# Side-chain replacements in a nanobody directed at a glutaredoxin domain-containing protein

The starting design is a nanobody (VHH) modelled against helices and an adjoining loop of a glutaredoxin domain-containing protein from Chloroflexota. All structures and outcomes here are computed, and the outcomes describe predicted interface quality with no experiment behind them.

Target sequence: MPLTLVMINRTSGCPQSTLARRILDDLGVDYVEQHYDVDPAVRERLLRWTGFLSIPTLYVADGDPAQPISPPEPITPGTSPRGIDRGSMLTEPSTDQLLAWLRKHGLTRASEWVLG

Starting nanobody: QVQLVESGGGLVQAGGSLRLSCAASGRTDSIAAMGWFRQAPGKEREFVAAIYLLIGETYYADSVKGRFTISRDNAKNTVYLQMNSLKPEDTAVYYCAARERTPGDRGGKREFAYWGQGTQVTVSS

Predicted complex (target, then binder):
């Protein structure tokens, strides 16, 4: 079963979310984008998972884009999830953190360099 | 819309070095990655190296790892291939190629769409 990358953003601009999208698009990574400011269910999940409305939040799903492939690893309540690899989920990553996390899940397109 | 011009090829002794350049022109703002492929006589074209222009991430074929280095100068819209410790089996026509950015939420082509004319590299024993 192919994995699905989900990215939770806001419809209005955010530099970190814009950079993350640009990186995914440059890499040619497929994703489903969800917007917490439009969809109350997305907002509720984001708050439950991060304790805040922290974006971008990325996770890997299998089949149901509302369900990460595994529960995100817990963090101390009230602390920021920023840049923490929670297994299936990553919030507000740096460029290097995003790249490492994508590679761990086999989501980069490096193997596609073989054909021209 | 995008033109790629290679330079820097030539004849070099085994163990020597060459530096290839590829200058991009036209609509370069949509280019996500640039890279190098090579084709030896009677063989299929093969991947050599690539770089993502924004993030600087690089990739190499196993046969050239540790010997070749790809780099970029975004101000000049140019990528370079530094080739060290050259071997006769590196002899080939080297092609520069470019791949456009592909929105991941909409699909689209994710292949190298633009190609240079090629530059000959010949490594003598």
């Amino acid at each position: 079963m192919p994995l699905t990358l989900v990215m939770i953003n806001r419809t209005s601009g955010c530099p970190q979310s814009t950079l993350a999208r640009r990186i995914l698009d440059d890499l040619g990574v497929d994703y489903v984008e969800q917007h917490y400011d439009v969809d109350p269910a997305v907002r509720e999940r984001l708050l439950r998972w991060t304790g805040f409305l922290s974006i971008p939040t990325l996770y890997v799903a299998d089949g149901d884009p509302a369900q990460p492939i595994s529960p995100p690893e817990p963090i101390t309540p009230g602390t920021s999830p920023r840049g923490i690899d929670r297994g299936s989920m990553l919030t507000e990553p740096s460029t290097d953190q995003l790249l490492a996390w994508l590679r761990k899940h086999g989501l980069t397109r490096a193997s596609e360099w073989v054909l021209g | 819309q995008v033109q790629l011009v290679e330079s820097g090829g030539g004849l070099v002794q085994a163990g020597g070095s060459l530096r290839l350049s590829c200058a991009a022109s036209g609509r370069t703002d949509s280019i996500a990655a640039m890279g190098w492929f090579r084709q030896a006589p009677g063989k299929e074209r093969e991947f050599v190296a690539a770089i993502y222009l924004l993030i600087g991430e690089t990739y190499y074929a196993d046969s050239v790892k540790g010997r070749f280095t790809i780099s970029r100068d975004n101000a000049k819209n140019t990528v370079y291939l530094q080739m060290n410790s050259l071997k006769p089996e590196d002899t080939a026509v080297y092609y520069c190629a470019a791949r456009e950015r592909t929105p991941g939420d909409r699909g689209g082509k994710r292949e190298f769409a633009y190609w240079g004319q090629g530059t000959q590299v010949t490594v003598s024993s």

Numbering is sequential along each chain, and residues belong to the nanobody unless marked as the target's. Target W113 lies against A33, F47, A50, Y52, Y59, R99 and F112. In CDR2, L54 meets target R22, I55 meets target I23, T95 and L99, and E57 forms a salt bridge with target R103. CDR3 follows the target from D25 to Y31 through backbone hydrogen bonds, with salt bridges from R101 to target D26 and from R110 to target D30.

Each candidate is built on and compared with the parent sequence, the best design so far.

## 1. A50S+G104N

A50S+G104N gives a large predicted loss. In the parent sequence, A50 touches target W113 and G104 makes backbone hydrogen bonds with target D25 and Y31. The candidate cannot be placed reliably, so its contacts are unknown. Serine may be too polar beside the indole, or asparagine may not fit where glycine approaches the target so closely.

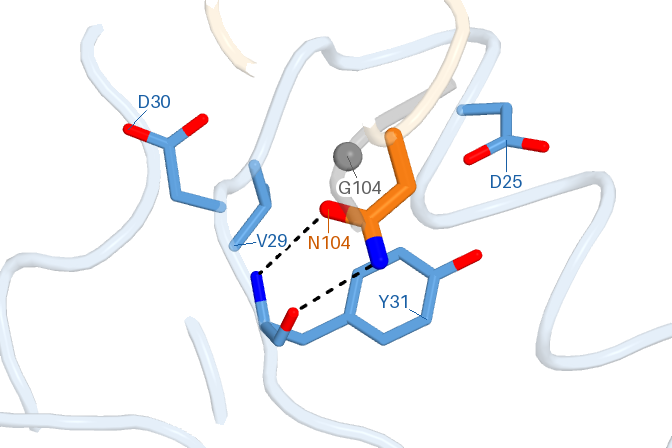
G104N with target D25, V29, D30 and Y31, showing the old side chain in gray, the new one in orange and target residues in blue. These views use one predicted model apiece and draw its polar contacts as dashes; only those that persist from model to model count as bonds in the text.

## 2. A33T+F112P

A33T+F112P is expected to hurt. Both original residues rest against target W113, and the candidate's position is uncertain. Proline removes an aromatic neighbour of the tryptophan and restricts the CDR3 backbone, while threonine adds a polar branch in CDR1. Either could be responsible.

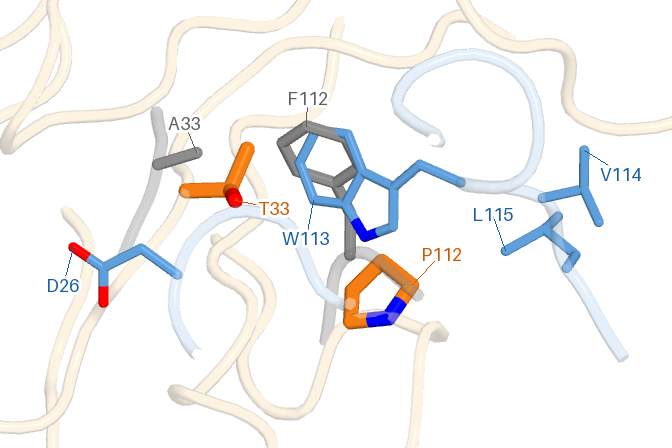
F112P and A33T with target D26, W113, V114 and L115.

## 3. A33P+L54F

A33P+L54F brings a predicted gain and becomes the parent sequence. F54 keeps the leucine's contact with target R22 and also reaches target L19. P33 has no consistent partner here, and contacts of I55 with target L99 and R99 with target W113 drop out. The ring's wider coverage of the helix may outweigh this, although neither replacement is tested alone.

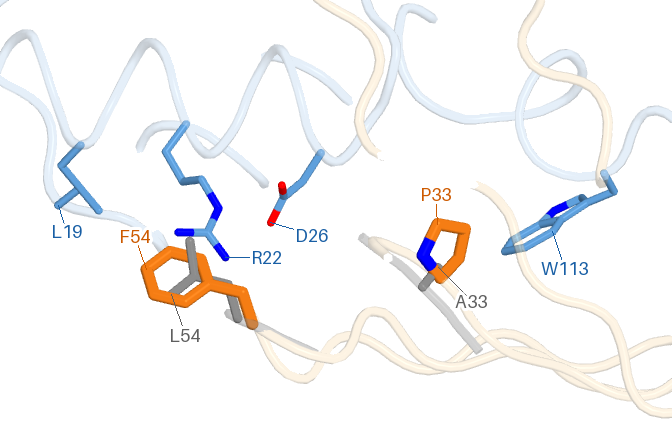
L54F and A33P with target L19, R22, D26 and W113.

## 4. Y59K+R99D

A large predicted loss follows from Y59K+R99D. In the parent sequence, Y59 lies against target W113 and R99 hydrogen-bonds to the backbone of target D26. No dependable arrangement emerges afterwards. Lysine lacks the flat ring, and aspartate puts negative charge near an acidic stretch, so both plausibly contribute.

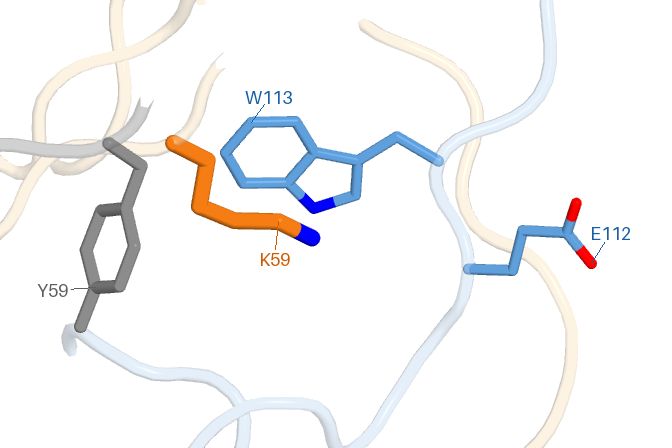
Y59K with target E112 and W113.

## 5. R101Y+R110W

R101Y+R110W is expected to hurt greatly. These CDR3 arginines pair with target D26 and D30, respectively, and aromatic side chains cannot form those salt bridges. With the candidate's placement unresolved, lost charge and added bulk both remain possible causes.

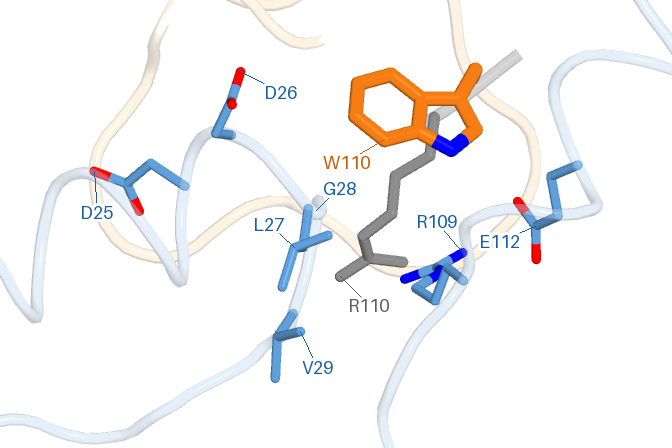
R110W with target D25 through V29, R109 and E112.

## 6. I55S+D105Q

For I55S+D105Q, the predicted loss is large. In the parent sequence, I55 sits on target I23 and L27, while D105 touches target Y31 near the like-charged target E33. The new contacts cannot be assigned. Small, polar serine would probably cover the hydrophobic patch poorly, but glutamine's share is unknown.

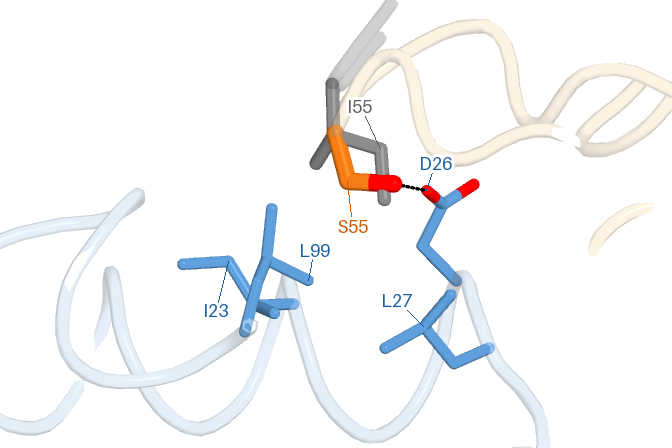
I55S with target I23, D26, L27 and L99.

## 7. T102S+G107A

T102S+G107A produces a predicted loss. S102 retains the backbone hydrogen bond with target D25, and A107 gives up only a marginal contact with target D30. Elsewhere, F37 and W115 lose touch with target L115, and R99 loses its bond to target D26. These small replacements may therefore act indirectly, by shifting CDR3.

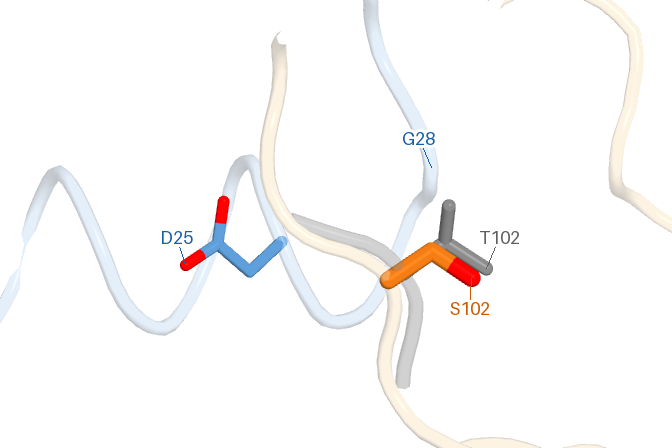
T102S with target D25 and G28.

## 8. R110Y+E111Y

R110Y+E111Y is expected to hurt considerably. R110 bridges to target D30 and bonds to the backbone of target G28, while E111 touches target G116. The candidate has no trustworthy placement. Adjacent tyrosines may crowd this part of CDR3, in addition to removing its charges.

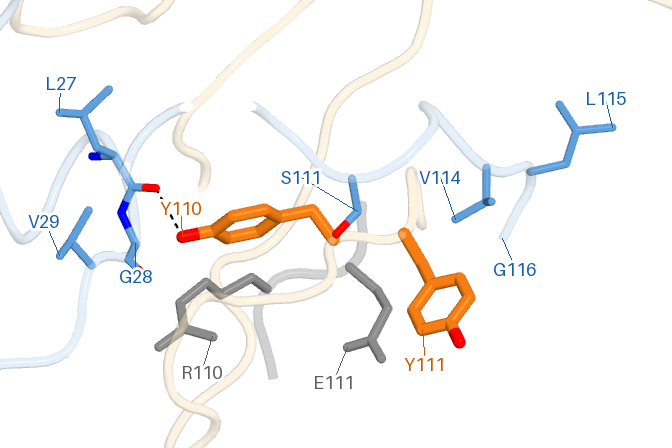
R110Y and E111Y with target L27 through V29 and V114 through G116.

## 9. F54Q+D105N

F54Q+D105N leads to a large predicted loss. F54 covers target L19 and R22, and D105 meets target Y31, but the geometry after replacement is uncertain. Asparagine roughly preserves aspartate's shape, which makes the missing hydrophobic ring the likelier, though unproven, cause.

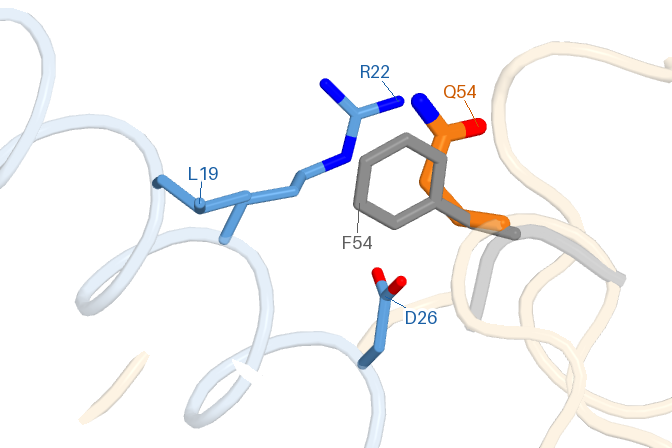
F54Q with target L19, R22 and D26.

## 10. R110S+A113E

R110S+A113E is expected to help, and both replacements join the parent sequence. Position 110 gives up target G28 and the salt bridge to target D30. Serine instead touches target R109, hydrogen-bonds to target E112 and makes a backbone hydrogen bond with target W113. Neither A113 nor E113 contacts the target consistently.

Elsewhere, G108 gains a backbone hydrogen bond to target D30, F47 reaches target V114 and I55 regains target L99, while F37 and W115 leave target L115. A small residue at 110 may let the target's C-terminal region settle differently, which would fit the predicted losses with tryptophan and tyrosine. An indirect contribution from E113 remains possible.

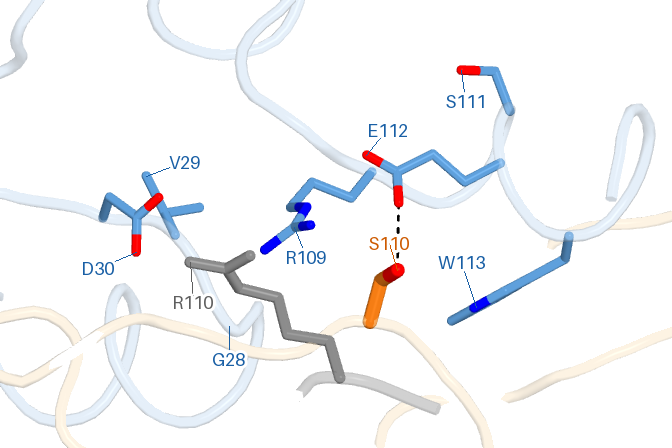
R110S with target G28, D30, R109, E112 and W113.

## 11. R101K+G104N

With R101K+G104N comes a large predicted loss. R101 lies along target R22, D25 and D26, and G104 bonds to target D25 and Y31. The modelled complex is too uncertain to show what survives. Lysine keeps the charge but lacks arginine's broad hydrogen-bonding group. G104N also appears in candidate 1, which casts suspicion on it without isolating it.

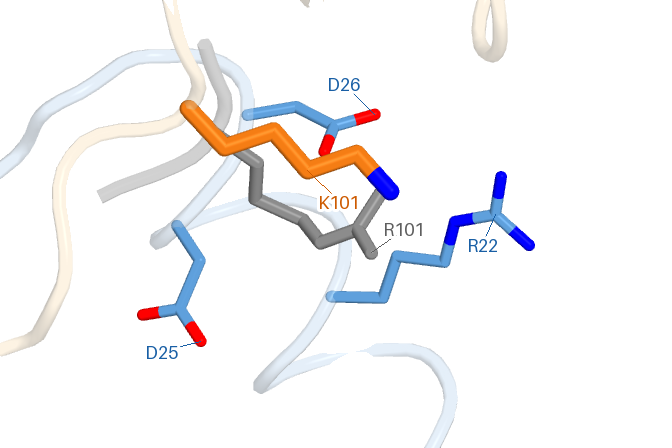
R101K with target R22, D25 and D26.

## 12. F54Q+T102P

F54Q+T102P is expected to hurt severely. It removes the ring covering target L19 and R22 and alters the backbone that bonds to target D25, leaving no well-defined complex. Proline has no amide hydrogen and limits backbone angles, so it may compound any cost of glutamine.

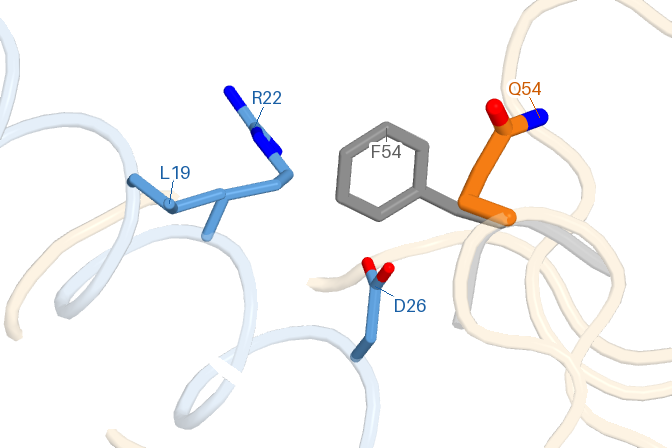
F54Q beside target L19, R22 and D26.

## 13. Y52A+P103V

The result of Y52A+P103V is a large predicted loss. Y52 spans target D26, L27 and W113, whereas P103 only grazes target D25. The candidate's contacts are undetermined. Alanine probably leaves a gap between the two target segments, and valine may loosen the CDR3 turn.

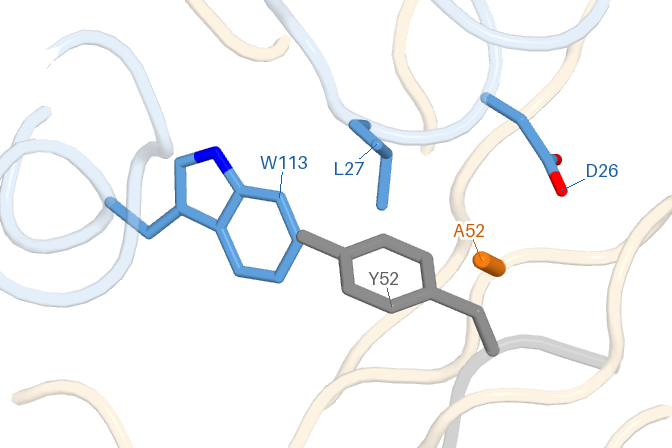
Y52A with target D26, L27 and W113.

## 14. R99T+P103H

R99T+P103H is expected to hurt substantially. T99 loses the arginine's bond to the backbone of target D26 and only brushes target R109. H103 turns a marginal contact with target D25 into a hydrogen bond, but G108 and S110 both disengage from target R109. The added bond apparently cannot offset the disturbance along CDR3.

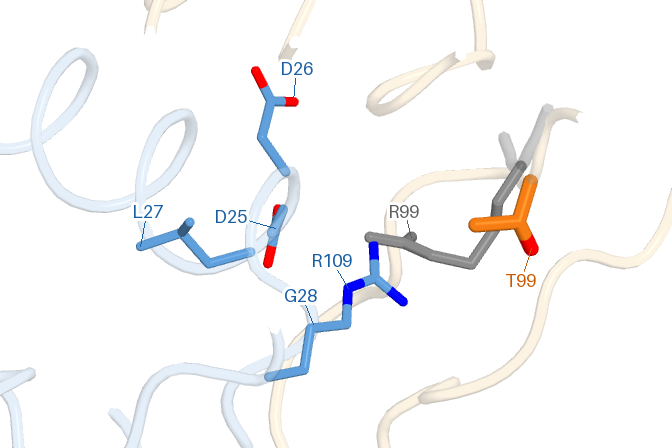
R99T with target D25 through G28 and R109.

## 15. T102N+D105T

T102N+D105T yields a predicted gain and is carried forward. N102 preserves the backbone hydrogen bond with target D25. T105 still meets target Y31 and now rests against target E33, where aspartate placed a like charge. Relief of repulsion is a reasonable inference, but N102 may contribute. Neutral glutamine and asparagine at 105 accompany large predicted losses, so either threonine's shape matters or their partner replacements mask the benefit.

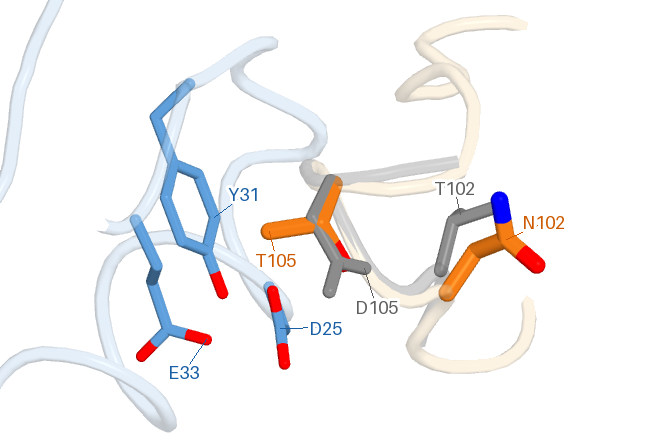
D105T and T102N with target D25, Y31 and E33.

## The resulting design and what the target favors

The best design overall is candidate 15, which carries A33P+L54F+T102N+D105T+R110S+A113E and shows a large predicted gain over the start.

Final nanobody: QVQLVESGGGLVQAGGSLRLSCAASGRTDSIAPMGWFRQAPGKEREFVAAIYLFIGETYYADSVKGRFTISRDNAKNTVYLQMNSLKPEDTAVYYCAARERNPGTRGGKSEFEYWGQGTQVTVSS

Its interface is modelled with confidence. In this complex P33 does touch target W113, G108 bonds through its backbone to target D30 and R109, and K109 pairs backbones with target G28.

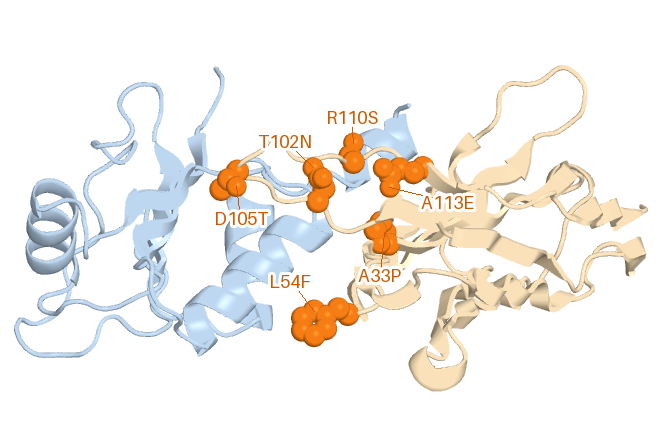
The whole final complex, with the target in pale blue, the nanobody in pale orange and side chains that differ from the start as orange spheres.

Because the replacements come in pairs, preferences at single positions are inferences. The predictions favor a largely nonpolar enclosure for target W113, with aromatic F47, Y52, Y59 and F112 and compact residues at 33 and 50. They also favor an aromatic ring at 54 over target L19 and R22, and an aliphatic side chain at 55 against target I23, L27 and L99. E57 retains its salt bridge to target R103 but is never varied.

In CDR3, the predictions favor arginines at 99 and 101 facing target D26, glycine at 104 for close backbone pairing, neutral threonine at 105 beside target E33, and small, polar serine at 110. They disfavor candidates that shrink the hydrophobic CDR2 residues or make them polar, put proline at 102 or 112, or place a bulky aromatic at 110.